Interviewer: The target is small ribosomal subunit protein eS24 from the Asgard group: MKIKVVEKKTNVLLDRLEVSFIVESEKETPKRLEVRSKLAALINYDENLVIIKGIHQETGNRKSKGMAHAYKTVDNLKHVEPEYLIKRNTPKAPKEKE

The starting antibody Fv is: VH: QVQLQESGPGLVKPSETLSLTCTVSGFSIIGDKWHWVRQAPGKGLEWLGVINYEEVAEYNTPFTSRLTISVDTSKNQFSLKLSSVTAADTAVYYCARLDVDKGPHWGQGTLVTVSS VL: EIVLTQSPDFQSVTPKEKVTITCRASQSVDNKLHWYQQKPDQSPKLLIKHASTLESGIPSRFSGSGSGTDFTLTINSLEAEDAATYYCQQDYGGSYTFGQGTKLEIK

Designer: All structures and binding changes here come from computation, not measurement.

Interviewer: Numbering each chain sequentially, we begin with heavy-chain D to Q at position 32, W to I at 34 and A to E at 57. What happens?

Designer: Only A57 holds steady contact, pairing its backbone with target I3 and V5. The predicted effect is strongly negative, with no reliable placement on the target. Losing W34 may disturb the antibody's fold, but no substitution is isolated.

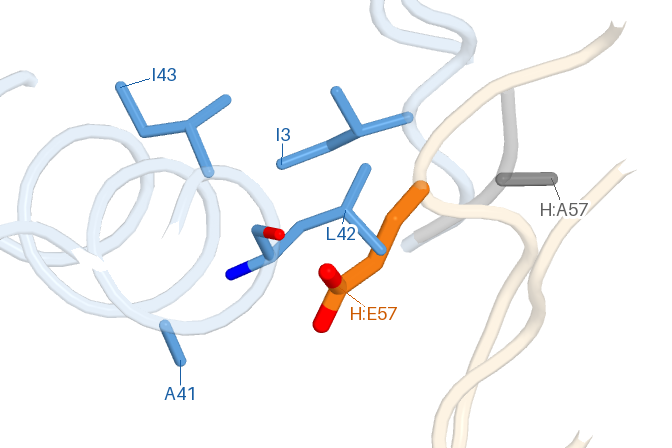
Heavy-chain A (gray) to E (orange) at position 57, overlaid on the earlier pose, with target I3, A41, L42 and I43 (blue). Throughout, dashed lines are the polar contacts of just the one model drawn; some don't hold up in repeat predictions, and the text doesn't count them.

Interviewer: What about heavy-chain Y to F at position 59, with light-chain Y to H at 92 and S to D at 95?

Designer: Y59 rests against target K4, Y92 hydrogen-bonds to target K72, and S95 grazes target K8. The prediction hardly moves, so the starting design remains the incumbent. F59 keeps its contact and D95 packs against K8, perhaps offsetting H92 disengaging and light-chain G94 losing its backbone bond to target I43.

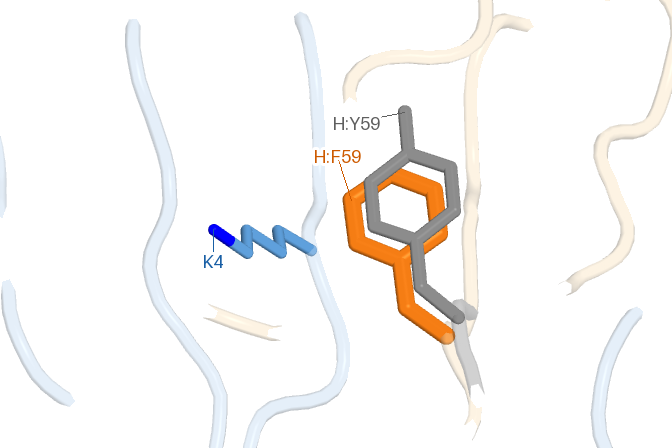
Heavy-chain Y to F at position 59, beside target K4.

Interviewer: And heavy-chain E to Y at position 58?

Designer: E58 lies against target V5 and K8, forming a salt bridge with the lysine. The variant comes out behind in the prediction. Tyrosine preserves the packing, and light-chain Y92 and S95 gain hydrogen bonds to K8, but these apparently cannot replace the charge pair.

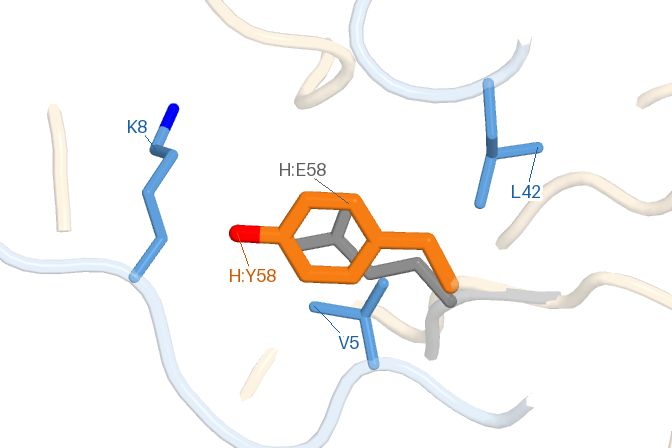
Heavy-chain E to Y at position 58, with target V5, K8 and L42.

Interviewer: How does heavy-chain V to P at position 100 fare?

Designer: V100 has no stable target contact. The predicted effect is neutral, and valine stays. Proline makes no lasting contact either, which probably explains the indifference.

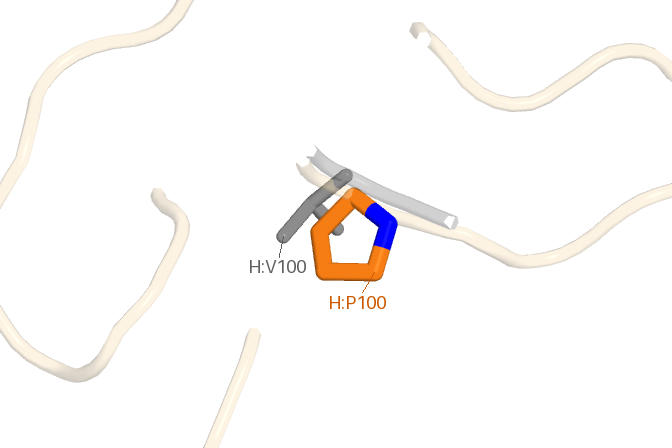
Heavy-chain V to P at position 100, with no target residue close enough to draw.

Interviewer: Suppose we combine heavy-chain N to T at position 52, heavy-chain E to Y at 54 and light-chain Y to L at 92?

Designer: N52 brushes target K38, A41 and L42, E54 leans on K38, and Y92 bonds to target K72. This is expected to be a much weaker binder. Its placement is uncertain, so contacts cannot identify the cause.

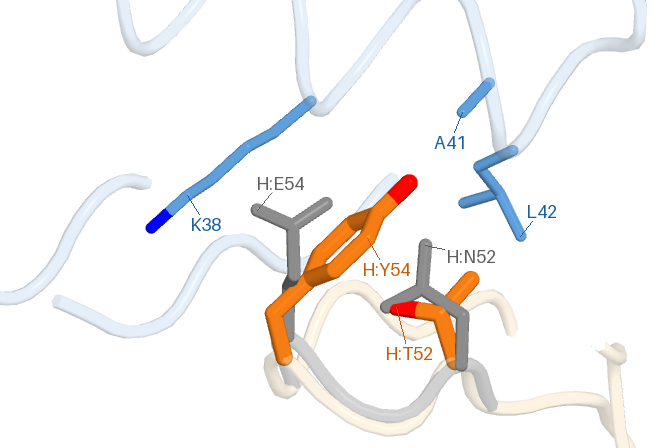
Heavy-chain N to T at position 52 and E to Y at 54, with target K38, A41 and L42.

Interviewer: What does heavy-chain V to I at position 56 do?

Designer: V56 nestles among target I3, K38 and L42, between a strand and a helix. The predicted effect is sharply negative. No dependable binding arrangement emerges, possibly because this spot cannot accommodate even one more carbon.

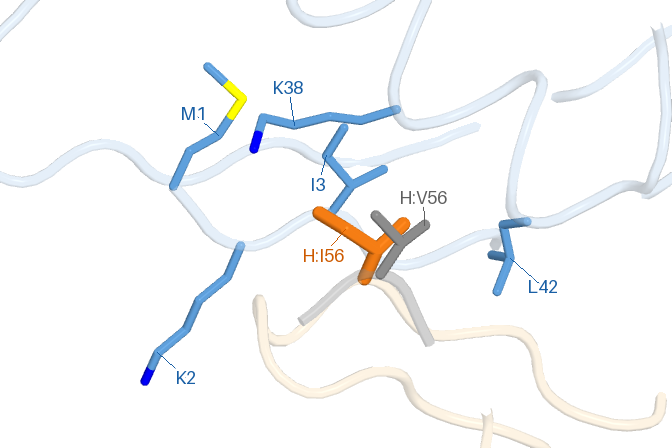
Heavy-chain V to I at position 56, near target I3, K38 and L42.

Interviewer: And heavy-chain K to W at position 33?

Designer: K33 lies against target L42 and hydrogen-bonds to its backbone and to target N44. Tryptophan comes out far behind in the prediction, with no settled position on the target. A rigid ring probably cannot reproduce the bonds made by lysine's flexible, amine-tipped chain.

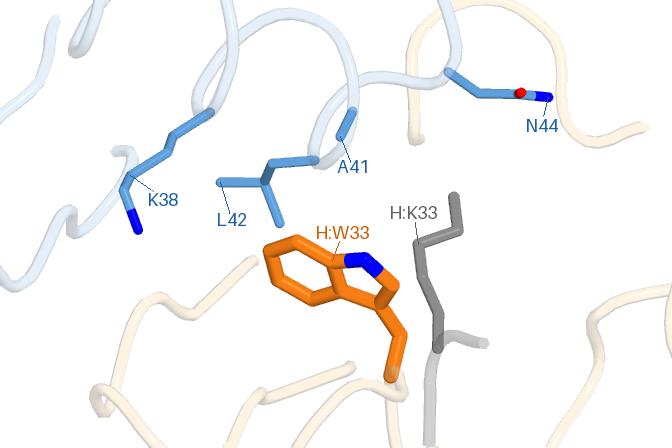
Heavy-chain K to W at position 33, with target K38, A41, L42 and N44.

Interviewer: What about heavy-chain E to I at position 58?

Designer: This replaces the glutamate touching target V5 and pairing with target K8. A far weaker binder is expected, and the complex is poorly defined. Like the tyrosine result, this suggests that hydrophobic packing cannot stand in for the charge.

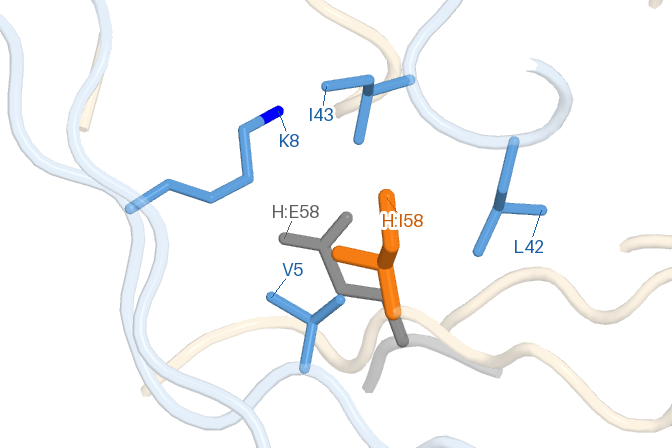
Heavy-chain E to I at position 58, with target V5, K8, L42 and I43.

Interviewer: This step joins heavy-chain E to D at position 54, heavy-chain A to E at 57 and light-chain G to A at 93. What follows?

Designer: E54 touches target K38, A57 pairs with the backbone of target I3 and V5, and G93's backbone bonds to target K8. The predicted effect is positive, and all three enter the incumbent. Those contacts persist, while E57 adds packing against target K4 and A93 against target L17. Hydrogen bonds from heavy-chain T64 to K4 and light-chain Q27 to target T10 disappear. The added packing may outweigh those losses, though the credit belongs to the group.

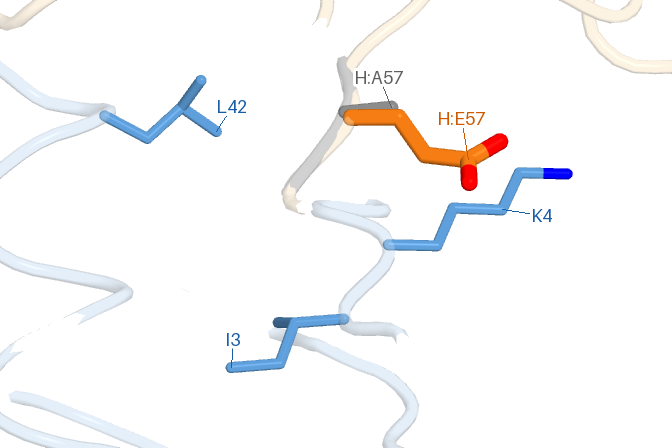
Heavy-chain A to E at position 57, with target I3, K4 and L42.

Interviewer: From there, heavy-chain N to S at position 52?

Designer: N52 only skims target A41 and L42. Serine comes out ahead in the prediction and is kept. It makes no steady target contact, so contacts do not explain the gain. Asparagine may simply fit awkwardly.

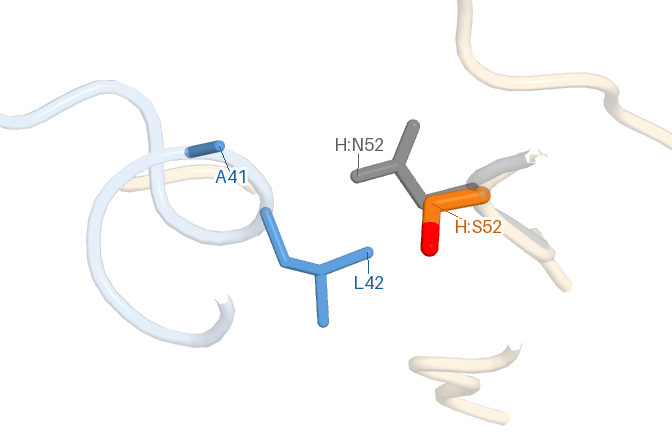
Heavy-chain N to S at position 52, near target A41 and L42.

Interviewer: How does heavy-chain V to I at position 56 behave in this background?

Designer: Valine still sits among target I3, K38 and L42. Again, the variant is expected to be a much weaker binder. Isoleucine reaches the same partners, so the contacts offer no explanation, though a tight fit remains plausible.

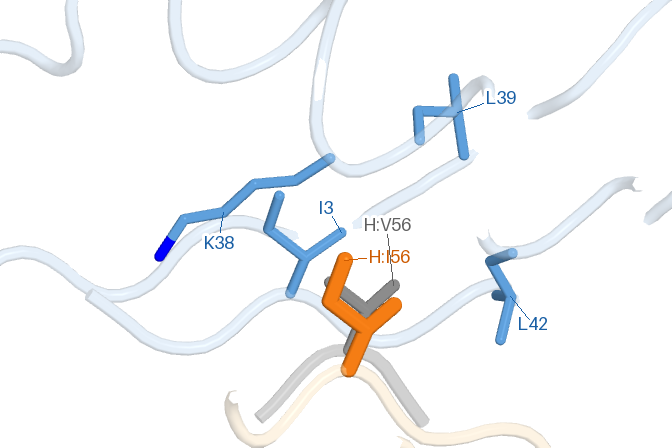
Heavy-chain V to I at position 56, with target I3, K38, L39 and L42.

Interviewer: And heavy-chain K to N at position 33, V to W at 56 and E to Y at 57?

Designer: In the incumbent, K33 bonds to target A41, L42 and N44, and V56 occupies its usual niche. E57 adds a salt bridge with target K2 to its strand contacts. The predicted effect is heavily negative, without a credible docking. Crowding and lost polar contacts could both contribute.

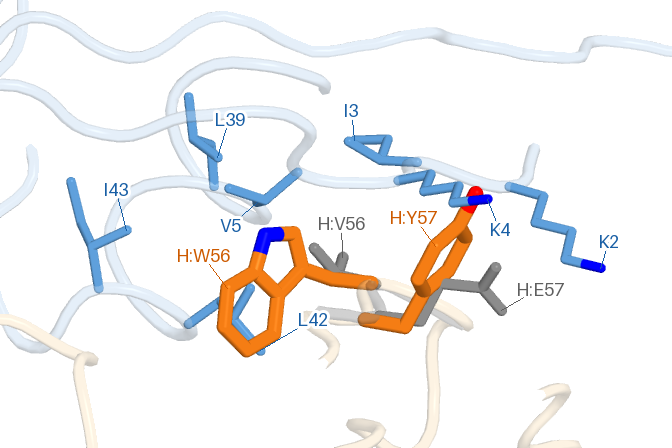
Heavy-chain V to W at position 56 and E to Y at 57, overlaid on the earlier pose near target K2, I3, K4 and L42.

Interviewer: What of heavy-chain S to D at position 52, with light-chain A to I at 51 and Y to E at 92?

Designer: Neither S52 nor A51 steadily touches the target, and Y92 now just grazes target Y45 and K72. The design falls far behind in the prediction. It has no trustworthy placement, and those sparse contacts do not say why.

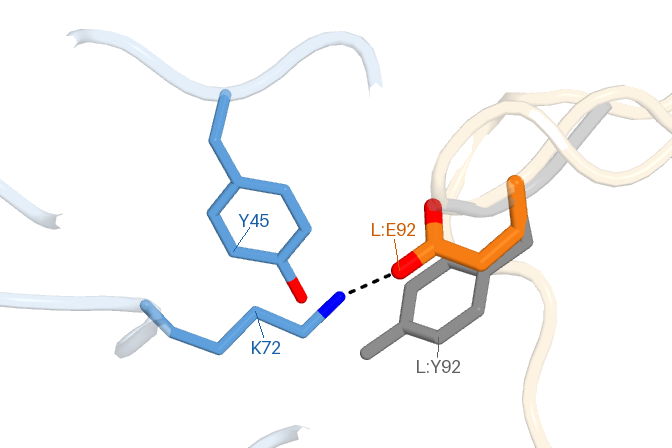
Light-chain Y to E at position 92, with target Y45 and K72.

Interviewer: And light-chain Q to W at position 27?

Designer: Q27 makes only glancing contact with target T10. The predicted effect is strongly negative, leaving the binding geometry unresolved. Tryptophan may be too bulky here, although so faint a contact explains little.

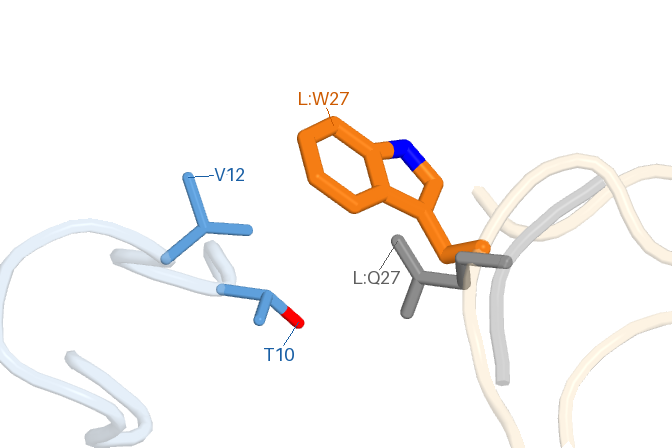
Light-chain Q to W at position 27, with target T10 and V12.

Interviewer: How about heavy-chain E to I at position 55, heavy-chain Y to W at 59 and light-chain Y to D at 92?

Designer: E55 rests on target K2 and pairs backbones with target I3. Y59 meets target K4, and Y92 brushes target Y45 and K72. This is expected to be a far weaker binder, with no clear docking. The heavy-chain substitutions might disrupt strand pairing, but neither is tested alone.

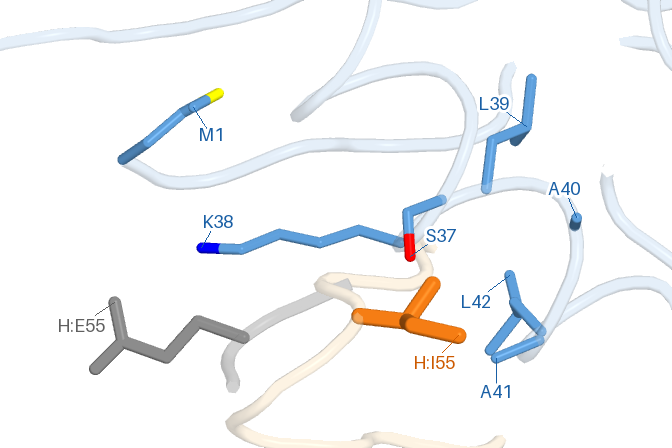
Heavy-chain E to I at position 55, overlaid on the earlier pose near target M1, K38 and L42.

Interviewer: What comes of heavy-chain V to Y at position 56, E to D at 58 and Y to E at 59?

Designer: V56 contacts target I3, K38 and L42, E58 contacts target V5 and K8, and Y59 contacts target K4. The combination lands well behind in the prediction and cannot be placed reliably. Aspartate keeps the charge with less reach, but crowding at 56 might alone account for the large drop.

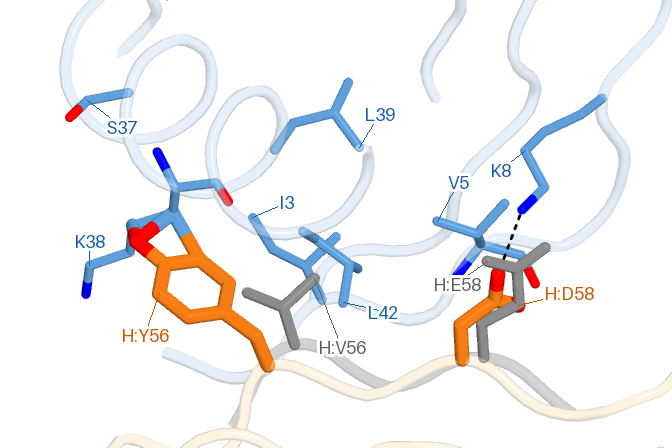
Heavy-chain V to Y at position 56 and E to D at 58, near target I3, V5, K8 and L42.

Interviewer: And heavy-chain K to F at position 33, E to F at 57 and E to W at 58?

Designer: K33 bonds to target A41, L42 and N44, while E57 and E58 form salt bridges with target K2 and K8, respectively. The predicted effect is severely negative. No convincing complex forms, plausibly because aromatic rings add bulk while removing those polar interactions.

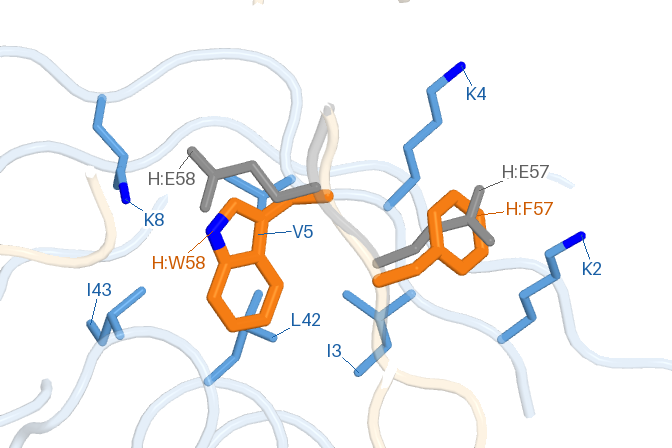
Heavy-chain E to F at position 57 and E to W at 58, overlaid on the earlier pose near target K2, K4, V5 and K8.

Interviewer: What about heavy-chain S to T at position 52?

Designer: S52 has no lasting target contact. Threonine comes out far ahead in the prediction and joins the incumbent. It packs against target L42, and light-chain Y96 gains a hydrogen bond to target N44. Its extra methyl probably fills space that serine leaves empty and asparagine fits poorly. Threonine also appears here in an earlier losing combination, so a group's result can conceal a useful substitution.

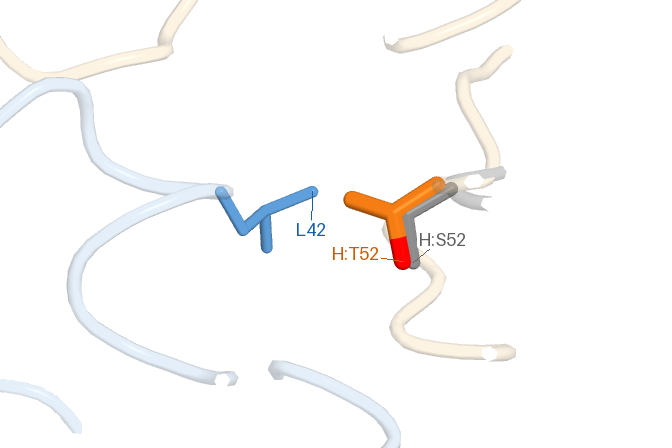
Heavy-chain S to T at position 52, beside target L42.

Interviewer: Which design is best overall?

Designer: That threonine variant, which is expected to be a much stronger binder than the start. It carries heavy-chain T52, D54 and E57 and light-chain A93: VH: QVQLQESGPGLVKPSETLSLTCTVSGFSIIGDKWHWVRQAPGKGLEWLGVITYDEVEEYNTPFTSRLTISVDTSKNQFSLKLSSVTAADTAVYYCARLDVDKGPHWGQGTLVTVSS VL: EIVLTQSPDFQSVTPKEKVTITCRASQSVDNKLHWYQQKPDQSPKLLIKHASTLESGIPSRFSGSGSGTDFTLTINSLEAEDAATYYCQQDYAGSYTFGQGTKLEIK

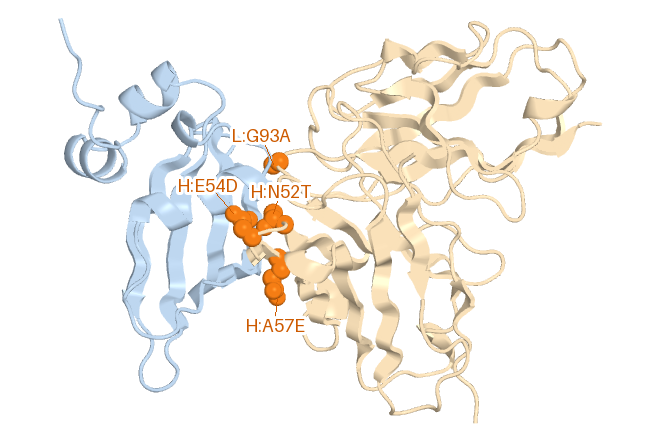
The final complex, with the target pale blue, the binder pale orange and side chains differing from the start as orange spheres.

Interviewer: What does this target want from a binder?

Designer: The predictions favor backbone pairing from heavy-chain positions 55 and 57 to the target strand at I3 and V5, with acidic side chains near the target's lysines. The clearest case is heavy-chain E58 with target K8. Heavy-chain D54, E55 and E57 lie against target K38, K2 and K4, respectively, and light-chain D30 pairs with target K72. Heavy-chain Y59 adds an aromatic ring against K4.

Around target L42, they favor compact, branched heavy-chain T52 and V56, with heavy-chain K33 donating hydrogen bonds. Small light-chain A93 and G94 offer their backbones to target K8, and light-chain Y96 bonds to target N44.

They disfavor enlarging heavy-chain V56, replacing heavy-chain E58 with a hydrophobic residue, and putting tryptophan at heavy-chain 33 or light-chain 27.